The starting design is an antibody Fv set against a YafQ family toxin from a type II toxin-antitoxin system of Pseudomonas aeruginosa.

Target: MNREAVLHEQFKRELHNEKQAGRDLTKLKQAMQILSQGGVLPFEYCDGPLVSGQGSHTCVVGIGLHLIYKVDVEMGWVVFARLGSSSIFE

Starting design: VH: EVQLQQSGPELVKPGASVKMSCKASGYTSTSRAIHWVKQKPGQGLEWIGFINMGQGYIKYNEKFKGKATLTSDKSSSTAYMELSSLTSKDSAVYYCARREYGRGGFAYWGQGTTLTVSS VL: DVLMTQTPLSLPVSLGDQASISCRSSQSLSSLFHNERLEWYLQKPGQSPKLLIYKVSNRDSGVPDRFSGSGSGTDFTLKISRVEAEDLGVYYCFQGLDTPYTFGGGTKLEIK

Backbone model:
């Protein structure tokens, strides 16, 4: 079941920062592709629900690199909201 | 321009079921979800649920589970709502609505289907 | 469920007056993914509801600039700077963040 990828403005900014820092984003790209195709992330991503958000998830997409996303079933989207160190949970 | 055309008024007896329709027409880049809203005479608006016509996901207001059944026919761009075990409490105008694409509000509404449940 | 409480229930005005309608949610409508999925609708007698405002403060296409929305968290306001005859009807606020989605009870804007 394909989903449309929607990038939050904060995510775009954070992605830019990670690119400028020379971070390996291979796992992130793979995760985003899987989620946009309606798939479930493999176990190694440590994907789980984010307690404070309805339908939101957090997963690990690199060493010390976390992704927050949400599947919005009303709109048929996967929304990529945050990317960064554990500080994005504060 | 997007238009939502709903089926005509219904007069039914208690205990019956009714199935009403909402057909989208016109070229559009709107949300795939069709929402249903109830309004009893002289009263406010109550959200029933939605069906996403692309993925087929359905979400109900728990209050309407068992009363309303949402279905769709993607090929005809038509959503359906069936109301079962009708009582006088189900007499209302029922609207369908869609969001503008993106995160807009319900920019598109059907004209409403009036249901009268009478003995 | 998120309860949406509108005040006043009835708002009698003279044409040209400023009108203000309050909507209060029982839970904050802020989220990491959506800022306040709070909307305002106008329903005229015998018509379907019409979208006025989405995301708290954005006017829908064709809505006059005399309509403005504001607020955050749990407190939201719709203002009409100069009421015209075409503005009369029942106004509803709506939250589309948490299911079940819920409408306020309505505010009837009517001539004194």
């Amino acid at each position: 079941m394909n989903r449309e990828a929607v990038l939050h403005e904060q995510f775009k900014r954070e992605l830019h920062n990670e690119k400028q820092a020379g971070r390996d984003l291979t796992k992130l790209k793979q995760a985003m592709q899987i989620l946009s195709q309606g798939g479930v992330l493999p176990f190694e991503y440590c994907d789980g629900p984010l307690v404070s958000g309805q339908g939101s998830h957090t997963c690990v997409v690199g060493i010390g690199l976390h992704l927050i996303y949400k599947v919005d079933v009303e709109m048929g989207w996967v929304v990529f909201a945050r990317l960064g160190s554990s500080s994005i949970f504060e | 321009e997007v238009q939502l055309q709903q089926s005509g008024p219904e007069l039914v007896k208690p205990g019956a079921s009714v199935k009403m329709s909402c057909k989208a027409s016109g070229y559009t880049s709107t949300s795939r979800a069709i929402h249903w809203v109830k309004q009893k005479p002289g009263q406010g608006l109550e959200w029933i649920g939605f069906i996403n016509m692309g993925q087929g996901y359905i979400k109900y207001n728990e209050k309407f589970k068992g009363k309303a059944t949402l279905t769709s026919d993607k090929s005809s761009s038509t959503a359906y709502m069936e109301l079962s075990s009708l009582t006088s409490k189900d007499s209302a105008v029922y609207y369908c609505a869609r969001r503008e694409y993106g995160r807009g509000g319900f920019a598109y509404w059907g004209q409403g289907t009036t249901l009268t449940v009478s003995s | 469920d998120v309860l949406m409480t509108q005040t006043p229930l009835s708002l009698p005005v003279s044409l040209g007056d400023q009108a203000s309608i309050s909507c209060r949610s029982s839970q904050s409508l802020s989220s990491l993914f959506h800022n306040e999925r709070l909307e305002w609708y106008l329903q005229k007698p015998g018509q379907s509801p019409k979208l006025l405002i989405y995301k708290v403060s954005n006017r829908d296409s064709g809505v006059p600039d005399r309509f403005s929305g504001s607020g955050s968290g749990t407190d939201f306001t719709l203002k009409i700077s100069r009421v015209e005859a075409e503005d009369l009807g029942v106004y509803y606020c709506f939250q589309g963040l948490d299911t079940p989605y819920t409408f306020g009870g309505g505010t009837k804007l009517e001539i004194k």

All structures and binding effects here are computed predictions, not laboratory measurements. Numbering runs sequentially along each chain.

The Fv surrounds target Glu74, a loop residue. Heavy-chain His35 and light-chain Tyr101 hydrogen-bond to it, while heavy-chain Arg99 and light-chain Arg37 form salt bridges. Heavy-chain Phe50 and Asn52 hold the same loop, and light-chain Phe33 lies across the target's strands.

## Variant 1

How does heavy-chain p.Tyr101Pro + light-chain p.Phe33Lys stack up against the starting design?

Result: Far behind in predicted binding. Heavy-chain Tyr101 hydrogen-bonds to target Glu4, and light-chain Phe33 covers a patch including target Val79 and Ala81. The variant cannot be placed reliably, though a charged lysine plausibly suits that greasy patch poorly. The start remains the template, the best design so far.

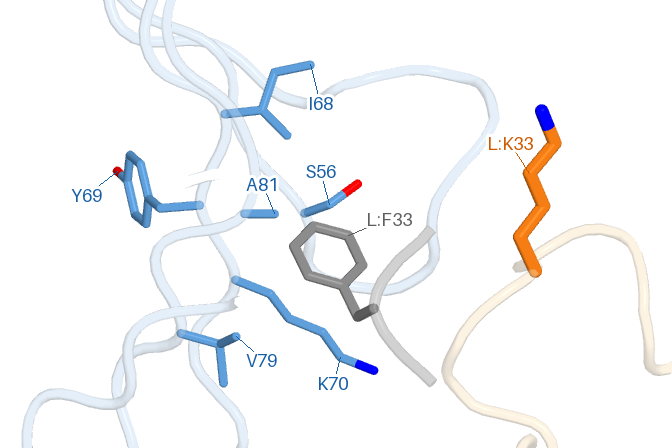
Light-chain p.Phe33Lys is laid onto the earlier pose near target Val79 and Ala81, with the old side chain gray, the new orange and target residues blue. Here and below, any dashes link polar atoms that lie close in one sampled model; some don't hold up in repeat predictions, and the text doesn't count them.

## Variant 2

Does light-chain p.His34Tyr lose affinity for the target?

Result: No, it gains predicted affinity. Histidine has no stable contact, whereas tyrosine rests against target Lys70, Trp77 and Val79 and hydrogen-bonds to Asp72. Its longer reach apparently outweighs the loss of the salt bridge from light-chain Arg37 to target Glu74. This becomes the template.

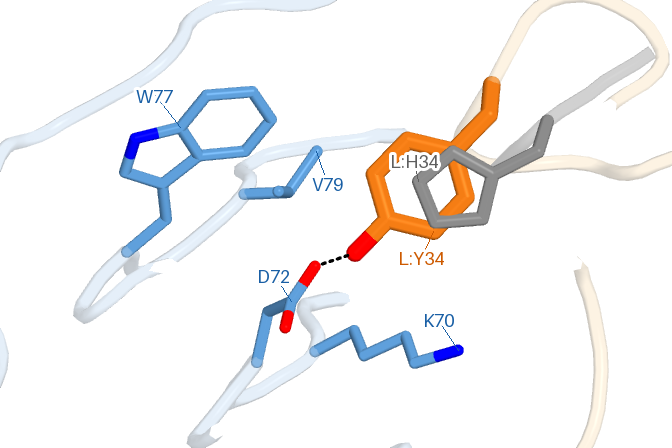
Light-chain p.His34Tyr appears with target Lys70, Asp72, Trp77 and Val79.

## Variant 3

Does heavy-chain p.Arg103Asp + light-chain p.Leu97Tyr bind more tightly or more loosely than the template?

Result: More tightly, as modelled. In CDR-H3, aspartate settles against target Met75 and Trp77, where arginine has no lasting contact. Light-chain position 97 only grazes target Lys70 either way, while light-chain Tyr34 moves its hydrogen bond from target Asp72 to Lys70. Neither swap can be credited alone, and both carry forward.

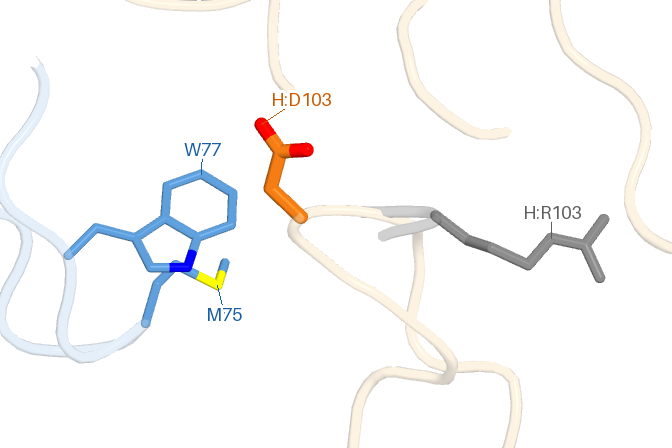
Heavy-chain p.Arg103Asp appears with target Met75 and Trp77, the old binder laid onto the new pose.

## Variant 4

Does heavy-chain p.Gly54Leu + light-chain p.Asp98Phe reduce affinity?

Result: Yes, predicted affinity falls. Heavy-chain position 54 makes no steady contact either way. The phenylalanine leans on target Gln54, which aspartate only brushes, but light-chain Tyr34 loses its hydrogen bond to target Lys70. The added packing may not repay that loss, and the template stays.

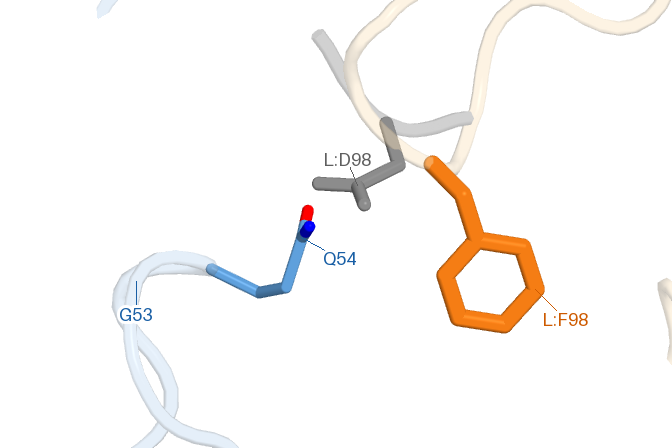
Light-chain p.Asp98Phe sits beside target Gly53 and Gln54.

## Variant 5

What is the impact of heavy-chain p.Phe106Leu + light-chain p.Leu32Ile on binding strength?

Result: Computed binding strength increases. Isoleucine keeps the backbone hydrogen bond to target His8 and adds contact with Ala81, perhaps because its branching fits better. Heavy-chain position 106 has no stable target contact, so any contribution is probably indirect. Both swaps join the template.

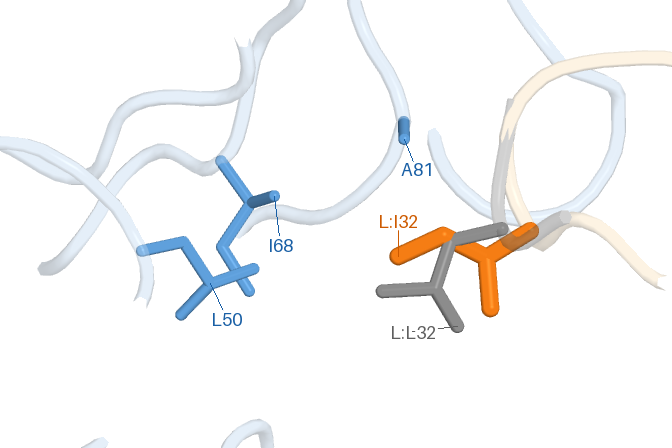
Light-chain p.Leu32Ile appears with target Leu50, Ile68 and Ala81.

## Variant 6

How does heavy-chain p.Asn52Glu + light-chain p.Tyr34Ala compare with the template?

Result: Far behind it, by prediction. Asparagine hydrogen-bonds to the backbone of target Val73 and Glu74; glutamate, lacking a side-chain donor, hardly reaches them. Alanine gives up the tyrosine's packing and hydrogen bond with target Lys70. Either loss could be responsible.

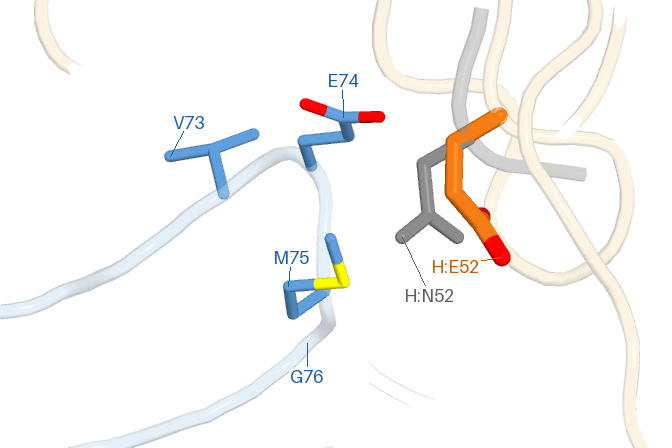
Heavy-chain p.Asn52Glu faces target Val73, Glu74 and Met75.

## Variant 7

Does heavy-chain p.Gln55Ser lose affinity?

Result: No, predicted affinity is roughly preserved. Glutamine lies against target Met1 and hydrogen-bonds to the Asn2 backbone, while the shorter serine only skims Met1. These contacts at the target's N-terminus seem dispensable. The template keeps glutamine.

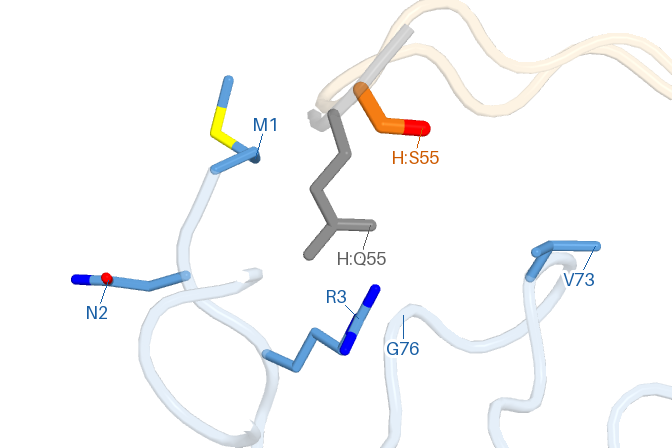
Heavy-chain p.Gln55Ser sits near target Met1 and Asn2.

## Variant 8

Is binding tighter or looser with heavy-chain p.Asp103Tyr + light-chain p.Tyr101His?

Result: Looser, as modelled. The new tyrosine still meets target Met75 and Trp77. The smaller histidine keeps the hydrogen bond to target Glu74 but not the packing, and heavy-chain Arg99 loses its packing against Glu74 and Met75, suggesting a slacker fit around the target loop.

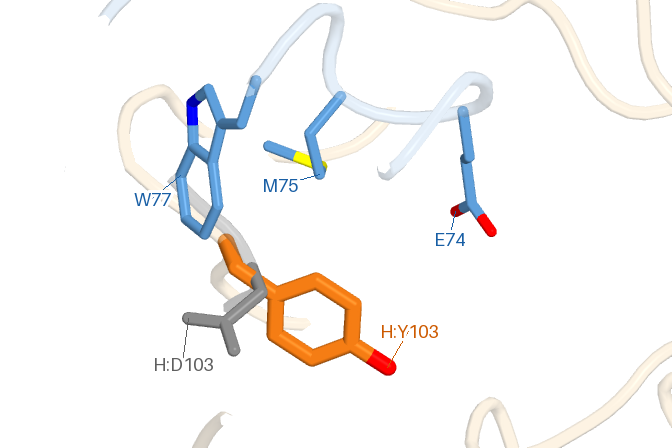
Heavy-chain p.Asp103Tyr appears with target Glu74, Met75 and Trp77.

## Variant 9

Does heavy-chain p.Tyr57Phe + light-chain p.Phe33Ser reduce affinity?

Result: Yes, predicted affinity drops sharply. Heavy-chain Phe57 retains target Val73 and adds Met1. Serine hydrogen-bonds to target Ser56 and touches Lys70, but abandons the ring's contacts with Ile68, Tyr69, Val79 and Ala81. Uncovering that patch is a likely cost, and light-chain Ile32 also loses its bond to target His8.

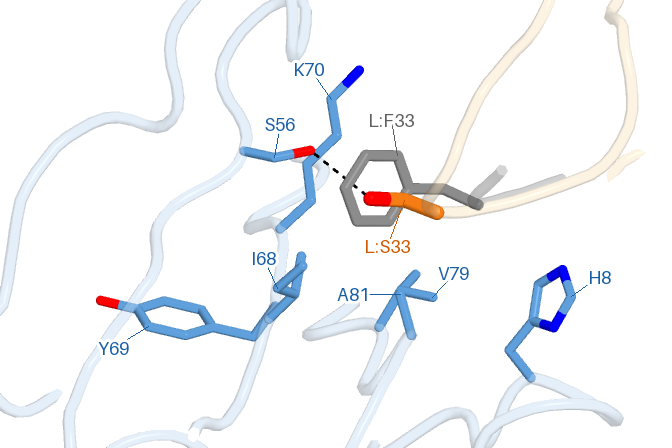
Light-chain p.Phe33Ser appears with target Ser56, Ile68, Lys70 and Val79.

## Variant 10

How does heavy-chain p.Phe50Tyr + light-chain p.Tyr101Phe affect binding strength?

Result: Computed strength decreases greatly. Both rings keep their packing. Heavy-chain Tyr50 gains a hydrogen bond to the backbone of target Glu74, while light-chain Phe101 lacks the hydroxyl that bonds to that residue. The new bond may be a poor substitute. Heavy-chain Lys59 also leaves target Val73.

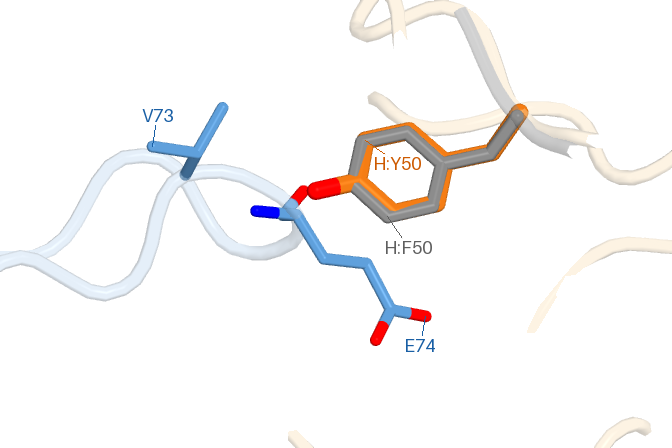
Heavy-chain p.Phe50Tyr sits beside target Val73 and Glu74.

## Variant 11

Where does heavy-chain p.Arg99Tyr + light-chain p.Arg37Ile stand against the template?

Result: Far behind in modelled binding. In the template, these arginines form salt bridges with target Glu74 and Asp72, respectively. The variant sits differently, with tyrosine on target Gln20 and isoleucine on His16 and Lys19. The charge pairs probably help position the Fv.

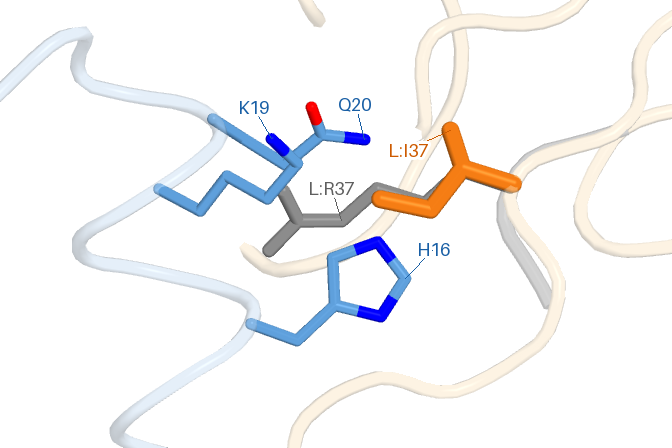
Light-chain p.Arg37Ile appears with target His16, Lys19 and Gln20, the old binder laid onto the new pose.

## Variant 12

Does heavy-chain p.Gly102Ser + light-chain p.Tyr101Thr lose affinity?

Result: Yes, much predicted affinity is lost. Threonine seems too short to replace the tyrosine's hydrogen bond and packing at target Glu74. Serine, like glycine, only brushes target Met75, but neighbouring heavy-chain Asp103 lets go of target Met75 and Trp77, possibly because CDR-H3 needs glycine's flexibility.

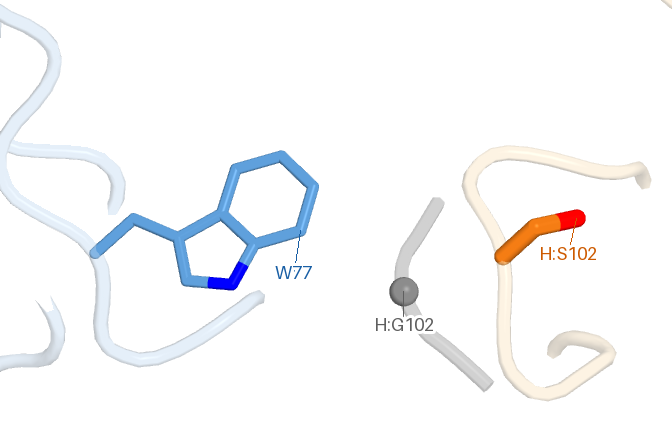
Heavy-chain p.Gly102Ser is drawn with target Trp77.

## Variant 13

Does light-chain p.Phe33Tyr + p.Asp98Leu bind more tightly or more loosely?

Result: More loosely, by prediction. Tyrosine keeps the ring's packing and adds a hydrogen bond to target Ser56. Leucine touches target Gln54 but cannot form the hydrogen bond that aspartate makes in the current template. Light-chain Tyr34 also shifts its bond from target Lys70 to Asp72, leaving the cause uncertain.

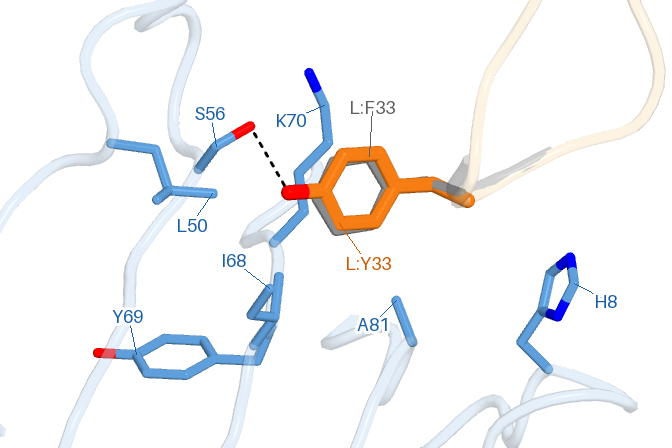
Light-chain p.Phe33Tyr appears with target Ser56, Ile68, Tyr69 and Lys70.

## Variant 14

Does heavy-chain p.Asp103Ser reduce affinity?

Result: Yes, computed affinity falls steeply. Serine retains target Trp77 but loses Met75, and light-chain Tyr34 again trades its bond to target Lys70 for Asp72. This lone swap indicates that aspartate matters, perhaps through charge as well as reach.

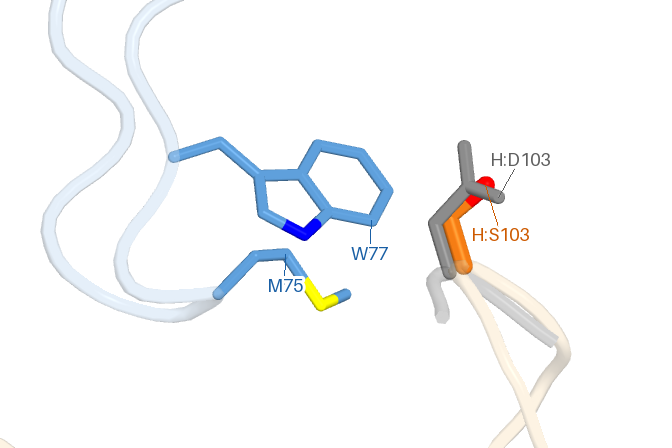
Heavy-chain p.Asp103Ser sits near target Met75 and Trp77.

## Variant 15

What does heavy-chain p.His35Leu + light-chain p.Phe33Tyr do to binding strength?

Result: Predicted strength decreases greatly. Leucine loses the histidine's hydrogen bond and packing at target Glu74, plausibly leaving that charge short of partners. The tyrosine here keeps only target Ser56 and Lys70, so contact shrinks at both the loop and the strands.

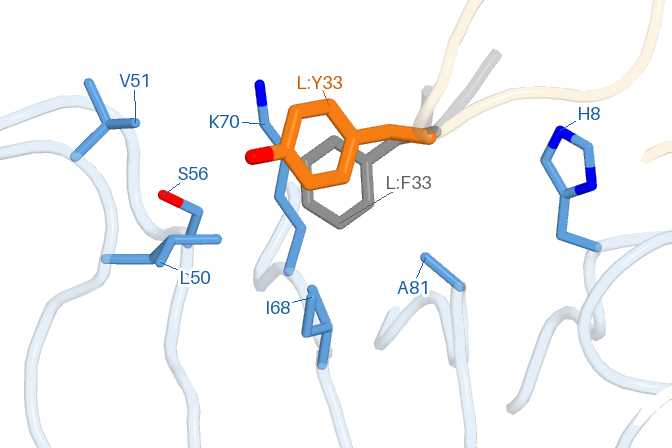
Light-chain p.Phe33Tyr is drawn with target Ser56, Ile68, Lys70 and Ala81.

## Variant 16

How does light-chain p.Ser30Leu + p.Asn35Pro stack up against the template?

Result: Ahead of it in predicted binding. Neither position holds a target contact before or after, so contacts do not explain the gain. Proline might stiffen CDR-L1, which presents light-chain Phe33 and Tyr34. Both swaps carry forward.

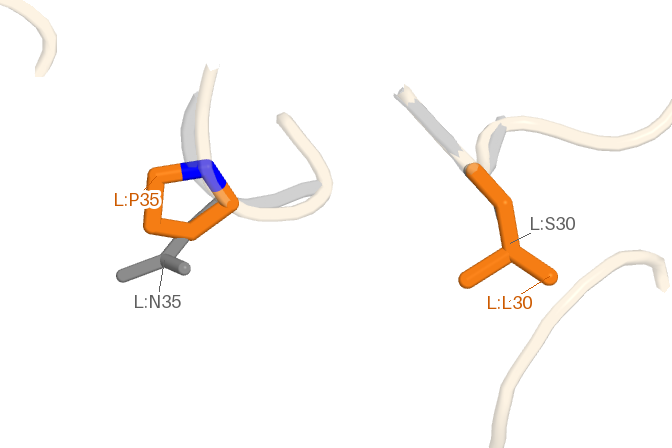
Light-chain p.Ser30Leu + p.Asn35Pro is shown, with no target residue near enough to draw.

## Variant 17

Does heavy-chain p.Gln55Trp + p.Arg99Tyr lose affinity?

Result: Yes, a large loss is predicted. The swaps replace the glutamine at target Met1 and Asn2 and the arginine paired with target Glu74. No reliable pose emerges, so new contacts are unknown. Both variants with heavy-chain Tyr99 fare badly, which points to the missing charge without isolating it.

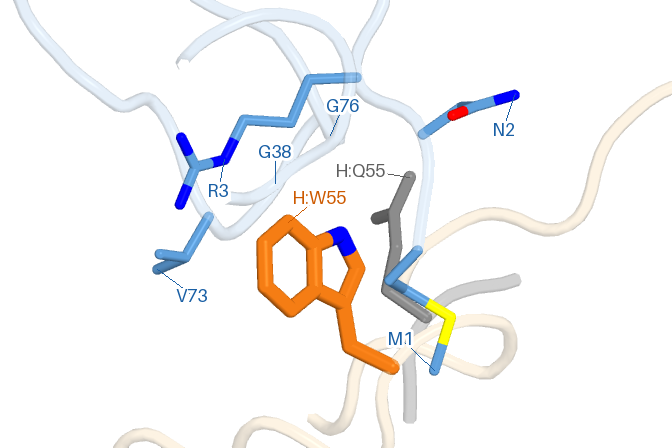
Heavy-chain p.Gln55Trp appears with target Met1, Asn2 and Arg3.

## Variant 18

Does heavy-chain p.Tyr57Pro bind more tightly or more loosely?

Result: Neither; it is predicted to bind about as well. Proline rests on target Val73 as tyrosine does, suggesting that a small nonpolar ring suffices. Heavy-chain Gln55 loses its bond to target Asn2 at little apparent cost. The template is unchanged.

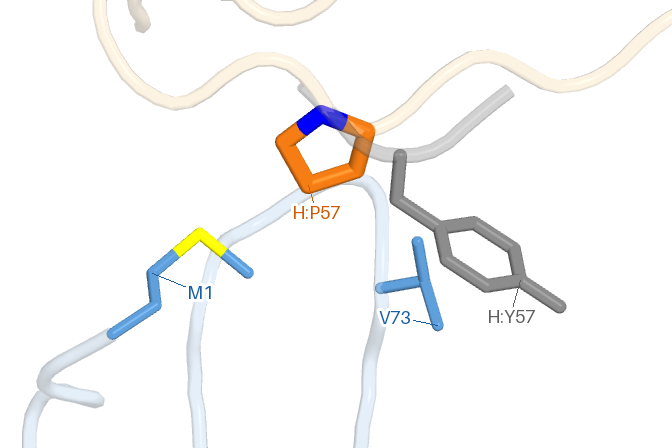
Heavy-chain p.Tyr57Pro sits near target Met1 and Val73.

## The design and its target

The best design is variant 16, predicted to bind far better than the start. It carries heavy-chain p.Arg103Asp + p.Phe106Leu and light-chain p.Ser30Leu + p.Leu32Ile + p.His34Tyr + p.Asn35Pro + p.Leu97Tyr.

Final design: VH: EVQLQQSGPELVKPGASVKMSCKASGYTSTSRAIHWVKQKPGQGLEWIGFINMGQGYIKYNEKFKGKATLTSDKSSSTAYMELSSLTSKDSAVYYCARREYGDGGLAYWGQGTTLTVSS VL: DVLMTQTPLSLPVSLGDQASISCRSSQSLLSIFYPERLEWYLQKPGQSPKLLIYKVSNRDSGVPDRFSGSGSGTDFTLKISRVEAEDLGVYYCFQGYDTPYTFGGGTKLEIK

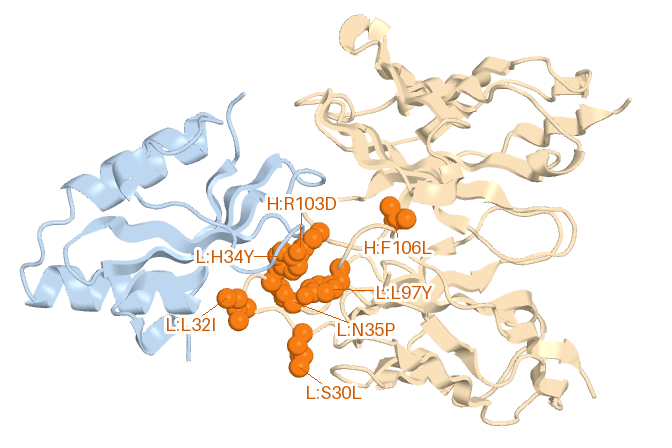
The final complex shows the target in pale blue, the binder in pale orange and side chains that differ from the start as orange spheres.

The predictions favor a polar pocket around target Glu74: a positive charge at heavy-chain Arg99, and hydrogen-bonding rings at heavy-chain His35 and light-chain Tyr101. Nearby, they favor heavy-chain Asn52 and Phe50 along the target loop, heavy-chain Asp103 against target Met75 and Trp77, and light-chain Arg37 opposite target Asp72. On the target's strands, they favor aromatic light-chain Phe33 and Tyr34, with polar light-chain Asp98 at the adjoining loop. Heavy-chain positions 55 and 57 tolerate smaller residues.

Most of these preferences are inferred from paired swaps. Within that limit, the predictions argue against stripping charge or hydrogen-bond donors from around target Glu74, putting serine at heavy-chain position 103, or replacing the CDR-L1 rings with small or charged side chains.